Researcher: The surface this binder covers, on a peptidylprolyl isomerase, is a pocket lined with aromatic and aliphatic side chains, together with its more polar rim. The binder is a 66-residue minibinder.

The target sequence is MKSYLIFLGSVCLSLSLGANVNDGTKRKLQIGIKKRVDKCKVKSKKGDTLSVHYVGTLEDGTEIDSSYIYGEPLPVTLGYRQVIKGWEQGLMGMCEGEKRKLVIPPDLAYGTPGALPKVPPNATVIFIIELIKLVPKEELEEVDDVVIRDEL

The starting design is DEELLKKIFREQIKLSEKWKKKGKYPIAYSIEYFYEENAKEYEKSEDEELKELAKEFKELYEKEYQ

Predicted structure:
Amino acid sequence: MKSYLIFLGSVCLSLSLGANVNDGTKRKLQIGIKKRVDKCKVKSKKGDTLSVHYVGTLEDGTEIDSSYIYGEPLPVTLGYRQVIKGWEQGLMGMCEGEKRKLVIPPDLAYGTPGALPKVPPNATVIFIIELIKLVPKEELEEVDDVVIRDEL
Amino acid sequence: DEELLKKIFREQIKLSEKWKKKGKYPIAYSIEYFYEENAKEYEKSEDEELKELAKEFKELYEKEYQ
């Protein structure tokens, strides 16, 4: 991305100065624990596959998506940019059975473009996510290796 | 971790075809982010299967997002 695009953005931003002055500070991902797991032996890490149920909303509560519509949990492999940045950060170190609330600023979600029609430009989005199943990277590799090496 | 990447590519292709039939995509999946960040690396891969998977995903992405 060229530096010229940044300068063009500055000219446009001056027209909306009143709305953006208070947002000069970078907003951060907020992680709330909705349901704790007392005896957590394994926490999610890069390379693990997580099966999650979720409900996503805008800040005003408007629903933007839900895994329950699909009738099954969504698989996510952490660390390979499969999902938005806020999920990659917010699902790290998560215990199976844990439920988290992620408040995700636009820079870690859908940014200036948004995800039309459901997510407007520069929107903060909120996801409530439950980790249904955690498959560690090591178990995935062992299963694949056994299946592959079962040659006759 | 090329073997894990191959598995992720295969899963992503299957998911894309599944959701195409339903006319929906899970909004948390960032197909653009996955494609833009991974396609360049896979074009340089010495692993022929990764190159073929990346090509298949690129064709799927261009077909869906044209």
């Amino acid at each position: 991305m060229k530096s010229y695009l940044i300068f063009l953005g500055s000219v446009c931003l001056s027209l909306s100065l009143g709305a953006n002055v208070n947002d000069g500070t970078k907003r951060k991902l907020q992680i709330g624990i909705k349901k704790r797991v007392d005896k957590c032996k394994v926490k999610s890490k890069k390379g693990d596959t997580l099966s999650v149920h979720y409900v996503g909303t805008l800040e005003d509560g408007t629903e933007i998506d839900s895994s329950y519509i699909y009738g099954e949990p969504l698989p996510v492999t952490l660390g390979y940019r499969q999902v938005i940045k806020g999920w990659e950060q917010g699902l790290m170190g998560m215990c199976e059975g844990e439920k988290r609330k992620l408040v995700i600023p636009p820079d870690l979600a859908y940014g200036t473009p948004g995800a039309l029609p459901k997510v407007p430009p520069n929107a903060t989005v909120i996801f409530i996510i439950e980790l249904i199943k955690l498959v560690p990277k090591e178990e995935l590799e062992e299963v694949d290796d056994v299946v592959i090496r079962d040659e006759l | 971790d090329e073997e894990l990447l191959k598995k992720i590519f295969r899963e992503q292709i299957k998911l894309s075809e599944k959701w195409k039939k339903k006319g929906k995509y899970p909004i948390a999946y960032s197909i653009e982010y996955f494609y833009e960040e991974n396609a360049k690396e896979y074009e340089k891969s010495e692993d022929e299967e990764l190159k073929e998977l990346a090509k298949e995903f690129k064709e799927l992405y261009e077909k869906e997002y044209q």

How do they meet?

Modeller: Every structure and binding outcome here is computed, with nothing measured. A binder loop carrying Pro26, Ile27, Ala28 and Tyr29 occupies the pocket. The first helix runs past target Tyr80, Thr77 and Pro75, and the second lies against target Arg81.

Researcher: Is Ser30→Asp + Glu37→Ser a gain or a loss for binding?

Modeller: A predicted gain, and both edits carry forward. In the binder loop, Asp30 keeps serine's backbone hydrogen bond with target Gln82 and adds contact with Val83 and Ile84 beside it. In the second helix, Ser37 trades a salt bridge to target Arg81 for a hydrogen bond. A closer loop fit may help, but neither edit is isolated.

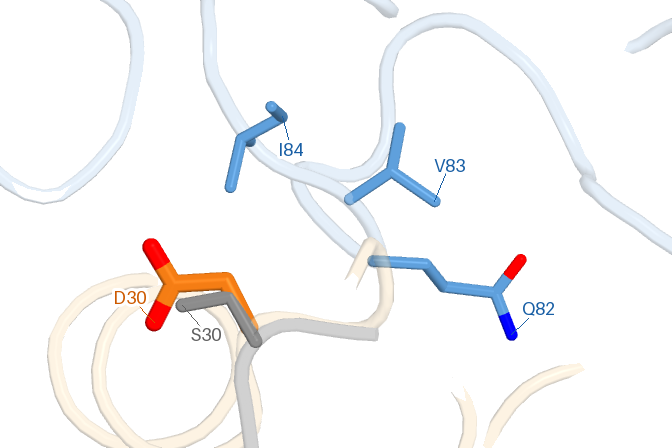
Ser30→Asp, with the old side chain gray, the new one orange, and target Gln82, Val83 and Ile84 blue. The close-ups each come from a single predicted structure, whose polar contacts are dashed; some don't hold up in repeat predictions, and the text doesn't count them.

Researcher: Is Asp30→Ser + Phe34→Ser a downgrade from the best design so far?

Modeller: Yes, a predicted downgrade. Binder Ser30 makes no lasting contact. Binder Phe34 lies against target Arg81 and Gln82 and shares a backbone hydrogen bond with the arginine, whereas serine only grazes them. The bonds from binder Gln12 to target Gln82 and binder Ala28 to target Ile84 also go, suggesting that this whole edge loosens.

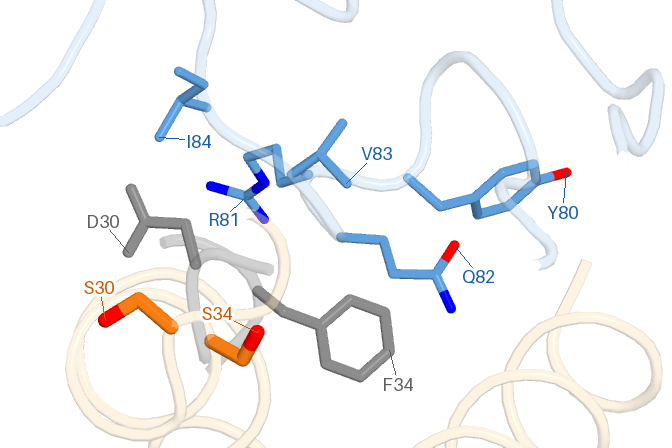
Asp30→Ser + Phe34→Ser beside target residues Tyr80 to Ile84.

Researcher: Verdict on Ile8→Gln + Ala28→Leu + Asp30→Asn + Asn38→Tyr?

Modeller: Predicted to be very detrimental. The mutant cannot be placed reliably, so only the old contacts offer clues. Binder Ile8 rests on target Thr77 and Tyr80, while binder Ala28 sits against target Trp87. Binder Asp30 and Asn38 bond to the target backbone. Leucine may crowd the pocket, but any of these edits could contribute.

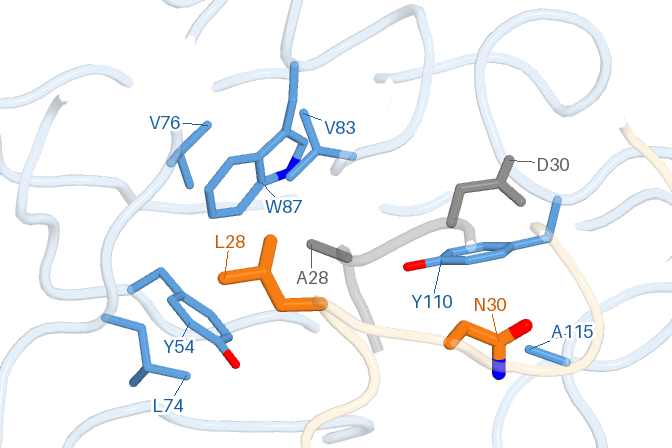
Ala28→Leu + Asp30→Asn with target Tyr54, Val83, Trp87 and Tyr110.

Researcher: Would Asn38→Thr make the binder better?

Modeller: Probably, yes, by the prediction, and it carries forward. Threonine keeps the second helix's hydrogen bond to the backbone of target Tyr80. Binder Ser37 gains a backbone hydrogen bond to target Arg81, while binder Asp30 loses contact with target Val83 and Ile84. The shorter side chain may seat the helix better against the rim.

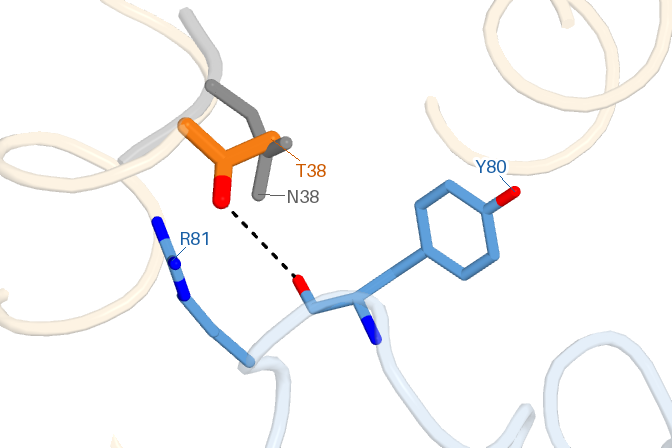
Asn38→Thr beside target Tyr80 and Arg81.

Researcher: Does the Gln12→Met + Lys14→Glu mutant bind more tightly or more loosely?

Modeller: Neither; it is predicted to bind about as well, and is not kept. In the first helix, Met12 replaces a hydrogen bond to target Gln82 with packing, while position 14 has no regular partner either way. Target Gln82 gains a hydrogen bond from binder Tyr29 but loses contact with binder Ile8 and Phe34, so the changes may offset one another.

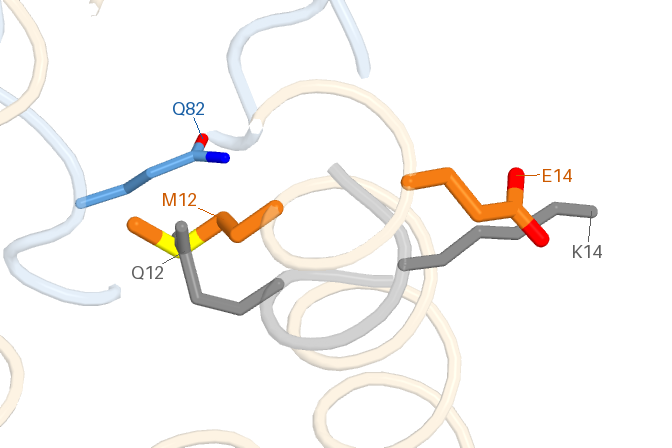
Gln12→Met + Lys14→Glu with target Gln82.

Researcher: Would Trp19→Tyr leave it binding any differently?

Modeller: Yes, more weakly in the model. Binder Trp19, in the first helix, rests on target Leu74. Tyrosine keeps that contact and also reaches target Tyr70, so the contacts do not explain the loss. Tryptophan's broader ring may cover this hydrophobic patch better.

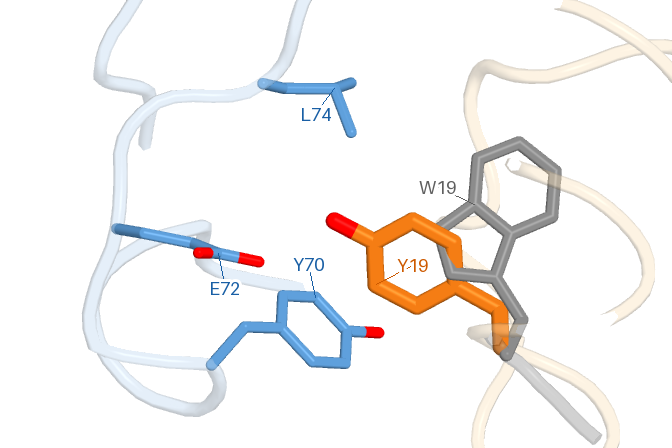
Trp19→Tyr beside target Tyr70, Glu72 and Leu74.

Researcher: Verdict on Leu4→Glu + Leu5→Ile + Lys24→Leu + Ala28→Asn?

Modeller: Strongly detrimental, as computed, with no trustworthy placement. Beforehand, both binder leucines touch target Tyr80, binder Lys24 touches target Tyr70, and binder Ala28 nestles against target Trp87 and Phe127. A charge at position 4 or a larger polar group in the aromatic pocket could be costly, though their effects cannot be separated.

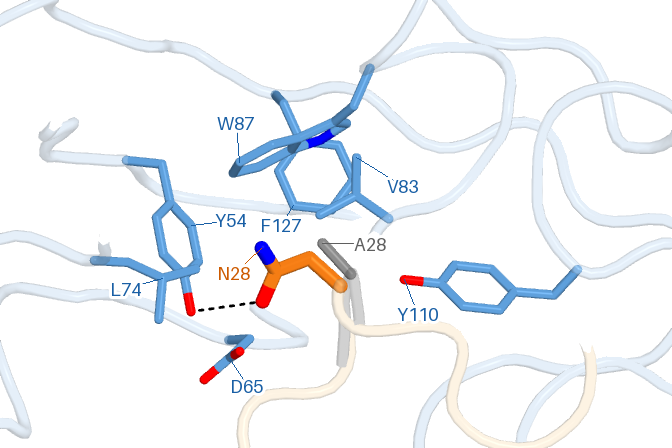
Ala28→Asn among target Tyr54, Trp87, Tyr110 and Phe127.

Researcher: Should Ile27→Arg count as a downgrade?

Modeller: Yes, it is modelled as one. The loop keeps its backbone hydrogen bonds to target Asp65 and Tyr110, but gives up isoleucine's packing against target Ile64, Tyr110, Ala115 and Phe127. Arginine instead reaches target Lys118 and bonds to the backbone of target Ala115, which apparently does not repay the lost hydrophobic fit.

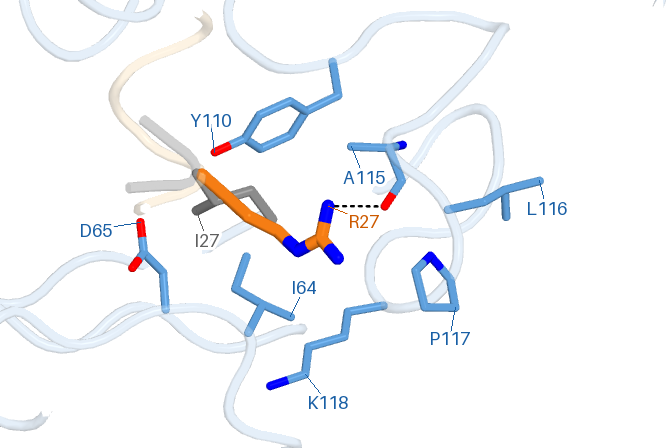
Ile27→Arg with target Ile64, Asp65, Tyr110, Ala115 and Lys118.

Researcher: What is the verdict on Pro26→Ser + Ala28→Gly?

Modeller: Highly detrimental in the prediction. Binder Ser26 loses proline's contacts with target Tyr70 and Leu74. Binder Gly28 only skims the pocket, without alanine's backbone bond to target Ile84 or its fit against target Trp87 and Phe127. Both edits remove nonpolar surface and add flexibility, which probably unsettles the loop.

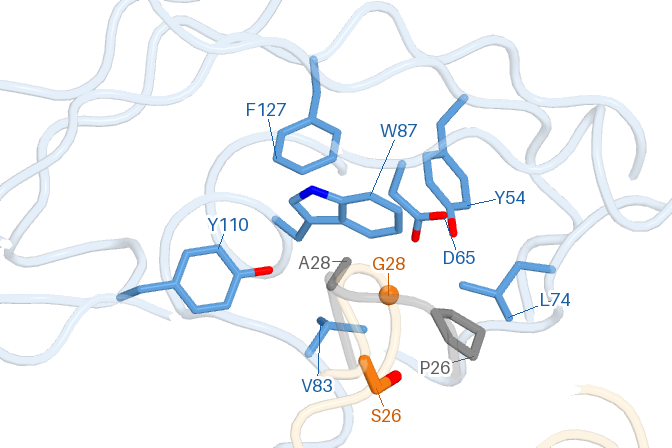
Pro26→Ser + Ala28→Gly with target Leu74, Trp87 and Phe127.

Researcher: Would Glu11→Asp + Leu15→Arg + Tyr33→Met + Phe34→Arg improve the binder?

Modeller: Probably not; it is predicted to be far worse, with no dependable bound arrangement. Binder Glu11 only brushes target Thr77, but binder Leu15 covers target Pro75, and both aromatic rings lie against target Arg81. Losing that packing and placing arginine near arginine are plausible causes, neither isolated.

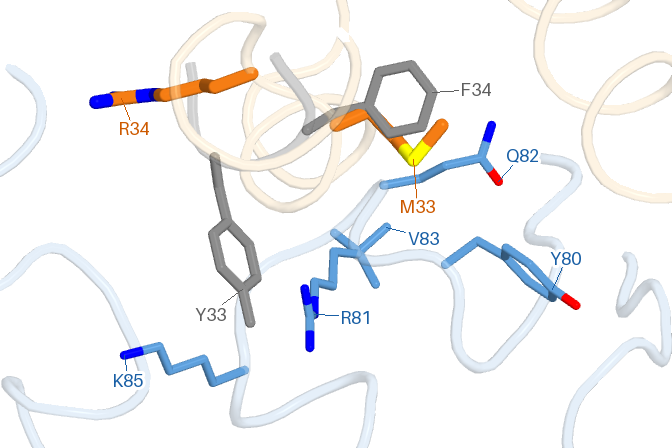
Tyr33→Met + Phe34→Arg, laid onto the earlier design's pose, beside target Arg81, Gln82 and Lys85.

Researcher: Does Pro26→Tyr bind more tightly or more loosely than the best design so far?

Modeller: Much more loosely, as modelled. Tyrosine still touches target Tyr70 and Leu74, but binder Ile27 loses target Phe127, and binder Ile8 and Gln12 lose target Gln82. A bulky ring without proline's backbone constraint may shift the loop and the adjoining helix.

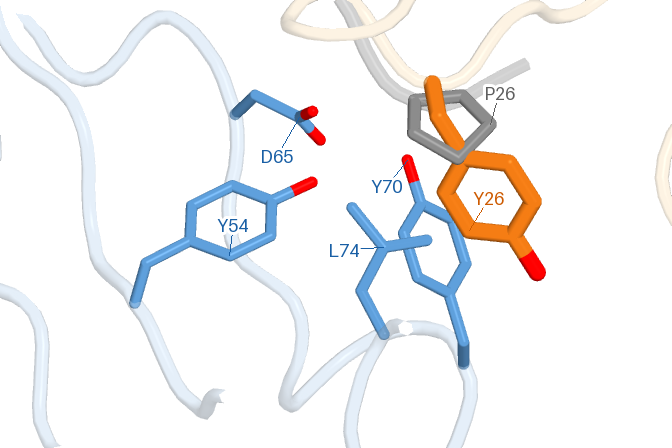
Pro26→Tyr with target Tyr54, Asp65, Tyr70 and Leu74.

Researcher: Would Leu4→Met + Lys7→Arg + Ile8→Val + Ser37→Glu change how it binds?

Modeller: Yes, it is expected to bind more strongly, and all four edits carry forward. Binder Arg7 keeps lysine's contact with target Leu140 and adds a salt bridge to target Asp144. Binder Met4 and Val8 stay on target Tyr80, releasing target Lys137 and Gln82 respectively. The restored binder Glu37 keeps serine's contacts with target Arg81, to which binder Thr38 now also bonds, and binder Asp30 regains target Val83 and Ile84. The new polar links may help, but credit belongs to the set.

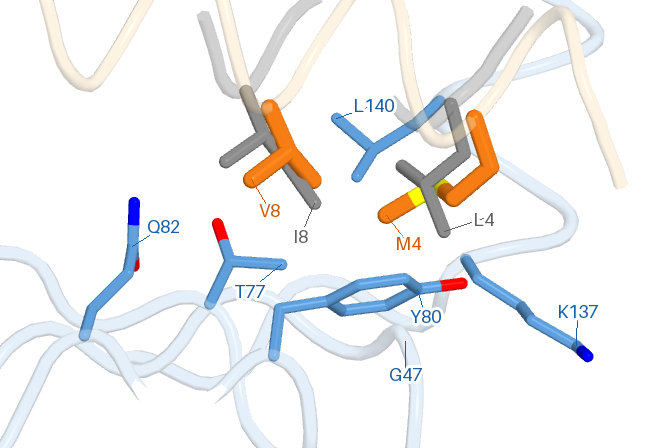
Leu4→Met + Ile8→Val with target Gly47, Thr77, Tyr80 and Lys137.

Researcher: Is Met4→Ile + Pro26→Ser + Ala28→Gly + Thr38→Ile a gain or a loss?

Modeller: A large predicted loss. Binder Ile4 stays on target Tyr80. Binder Ser26 bonds to target Tyr54 but leaves target Tyr70, and binder Gly28 keeps its backbone bond but leaves target Trp87. Binder Ile38 lacks threonine's hydroxyl and loses the hydrogen bonds to target Tyr80 and Arg81. The loop pair already fares badly by itself, making it a likely contributor.

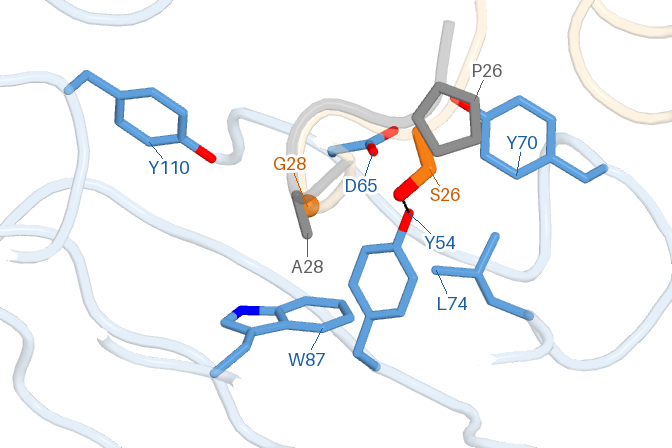
Pro26→Ser + Ala28→Gly with target Tyr54, Tyr70, Leu74 and Trp87.

Researcher: Is the Glu2→Asp + Trp19→Tyr mutant a downgrade?

Modeller: Yes, a computed downgrade. Binder position 2 has no lasting target contact either way, and both rings at 19 touch target Tyr70 and Leu74. Target Gln82 swaps binder Phe34 for Val8. These contacts explain little, but the result matches that of Trp19→Tyr alone.

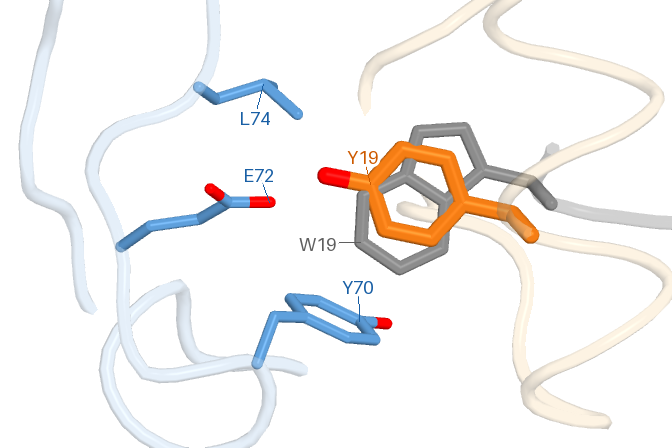
Trp19→Tyr near target Tyr70, Glu72 and Leu74.

Researcher: Verdict on Leu5→Met + Arg7→Glu + Tyr33→Phe + Phe34→Val?

Modeller: Predicted to be severely detrimental. Binder Met5 leaves target Tyr80, and binder Glu7 loses both target Leu140 and the bridge to target Asp144, which may now repel it. Binder Phe33 keeps target Arg81 but loses target Lys85, while binder Val34 scarcely reaches the rim. Both helices lose contacts, so no single edit takes the blame.

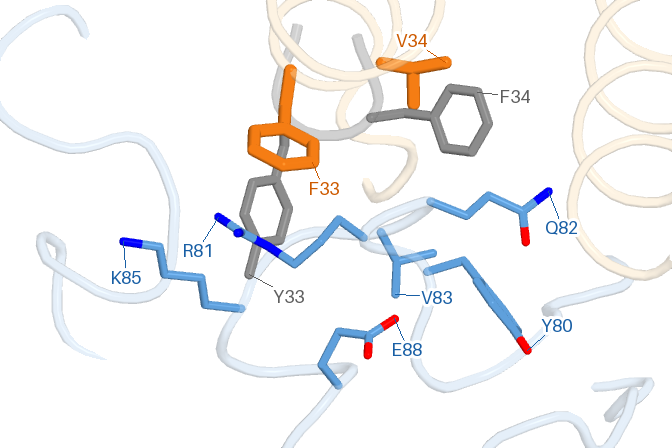
Tyr33→Phe + Phe34→Val beside target Arg81, Gln82 and Lys85.

Researcher: Would Gln12→Met alone make the binder better?

Modeller: Probably not; the prediction is far worse. Packing again replaces the hydrogen bond to target Gln82, and binder Phe34 again leaves that residue. This time Phe34 also loses its backbone bond with target Arg81, and binder Ile27 loses target Phe127. Since the edit is neutral alongside Lys14→Glu in an earlier design, its cost appears to depend on the surrounding sequence.

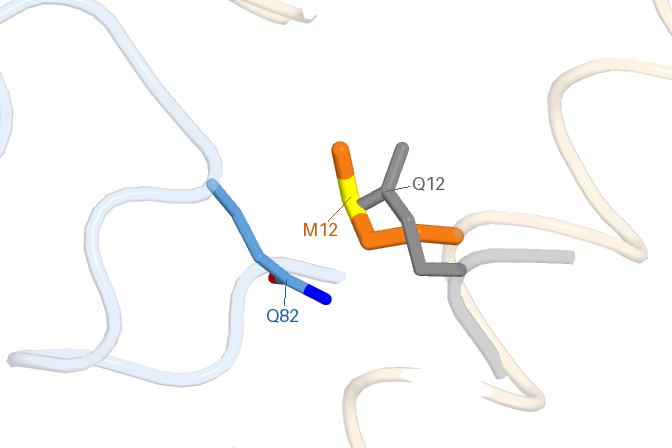
Gln12→Met beside target Gln82.

Researcher: Which design is best overall?

Modeller: The one with Leu4→Met + Lys7→Arg + Ile8→Val + Ser30→Asp + Asn38→Thr, and position 37 back at its original glutamate. It is predicted to be far better than the start, with a confidently modelled interface.

Its sequence is DEEMLKRVFREQIKLSEKWKKKGKYPIAYDIEYFYEETAKEYEKSEDEELKELAKEFKELYEKEYQ

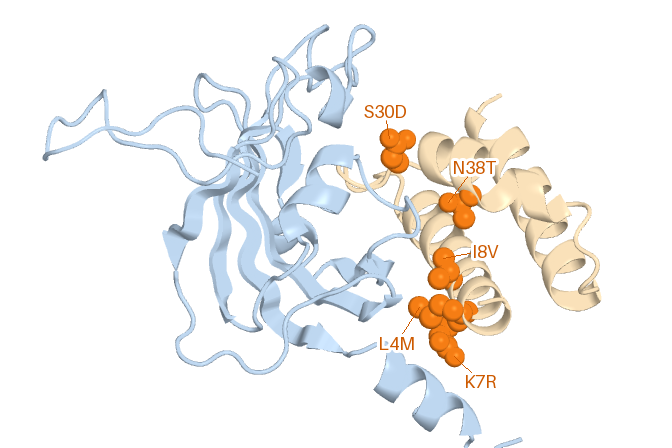
The whole final complex, with the target pale blue, the binder pale orange, and side chains that differ from the start as orange spheres.

Researcher: What does this target want from a binder?

Modeller: The predictions favor a compact, nonpolar binder loop in the pocket: rigid Pro26, hydrophobic Ile27 and small Ala28, the latter two also anchored by backbone hydrogen bonds. Binder Tyr29 sits there too, though no mutant tests it.

Around the rim, they favor nonpolar binder residues at 4, 5 and 8 against target Tyr80, arginine at 7 near target Asp144, glutamine at 12 for target Gln82, and tryptophan at 19 over target Leu74. Along the target stretch from Tyr80 to Lys85, they favor binder Asp30, aromatic rings at 33 and 34, and hydrogen-bonding threonine at 38.

They disfavor added bulk, charge or flexibility at binder positions 26 to 28, tyrosine at 19, and removing the ring at 34. The evidence is most direct at positions 19, 26, 27 and 38; position 12 depends on context, and the other preferences are inferred from combined edits.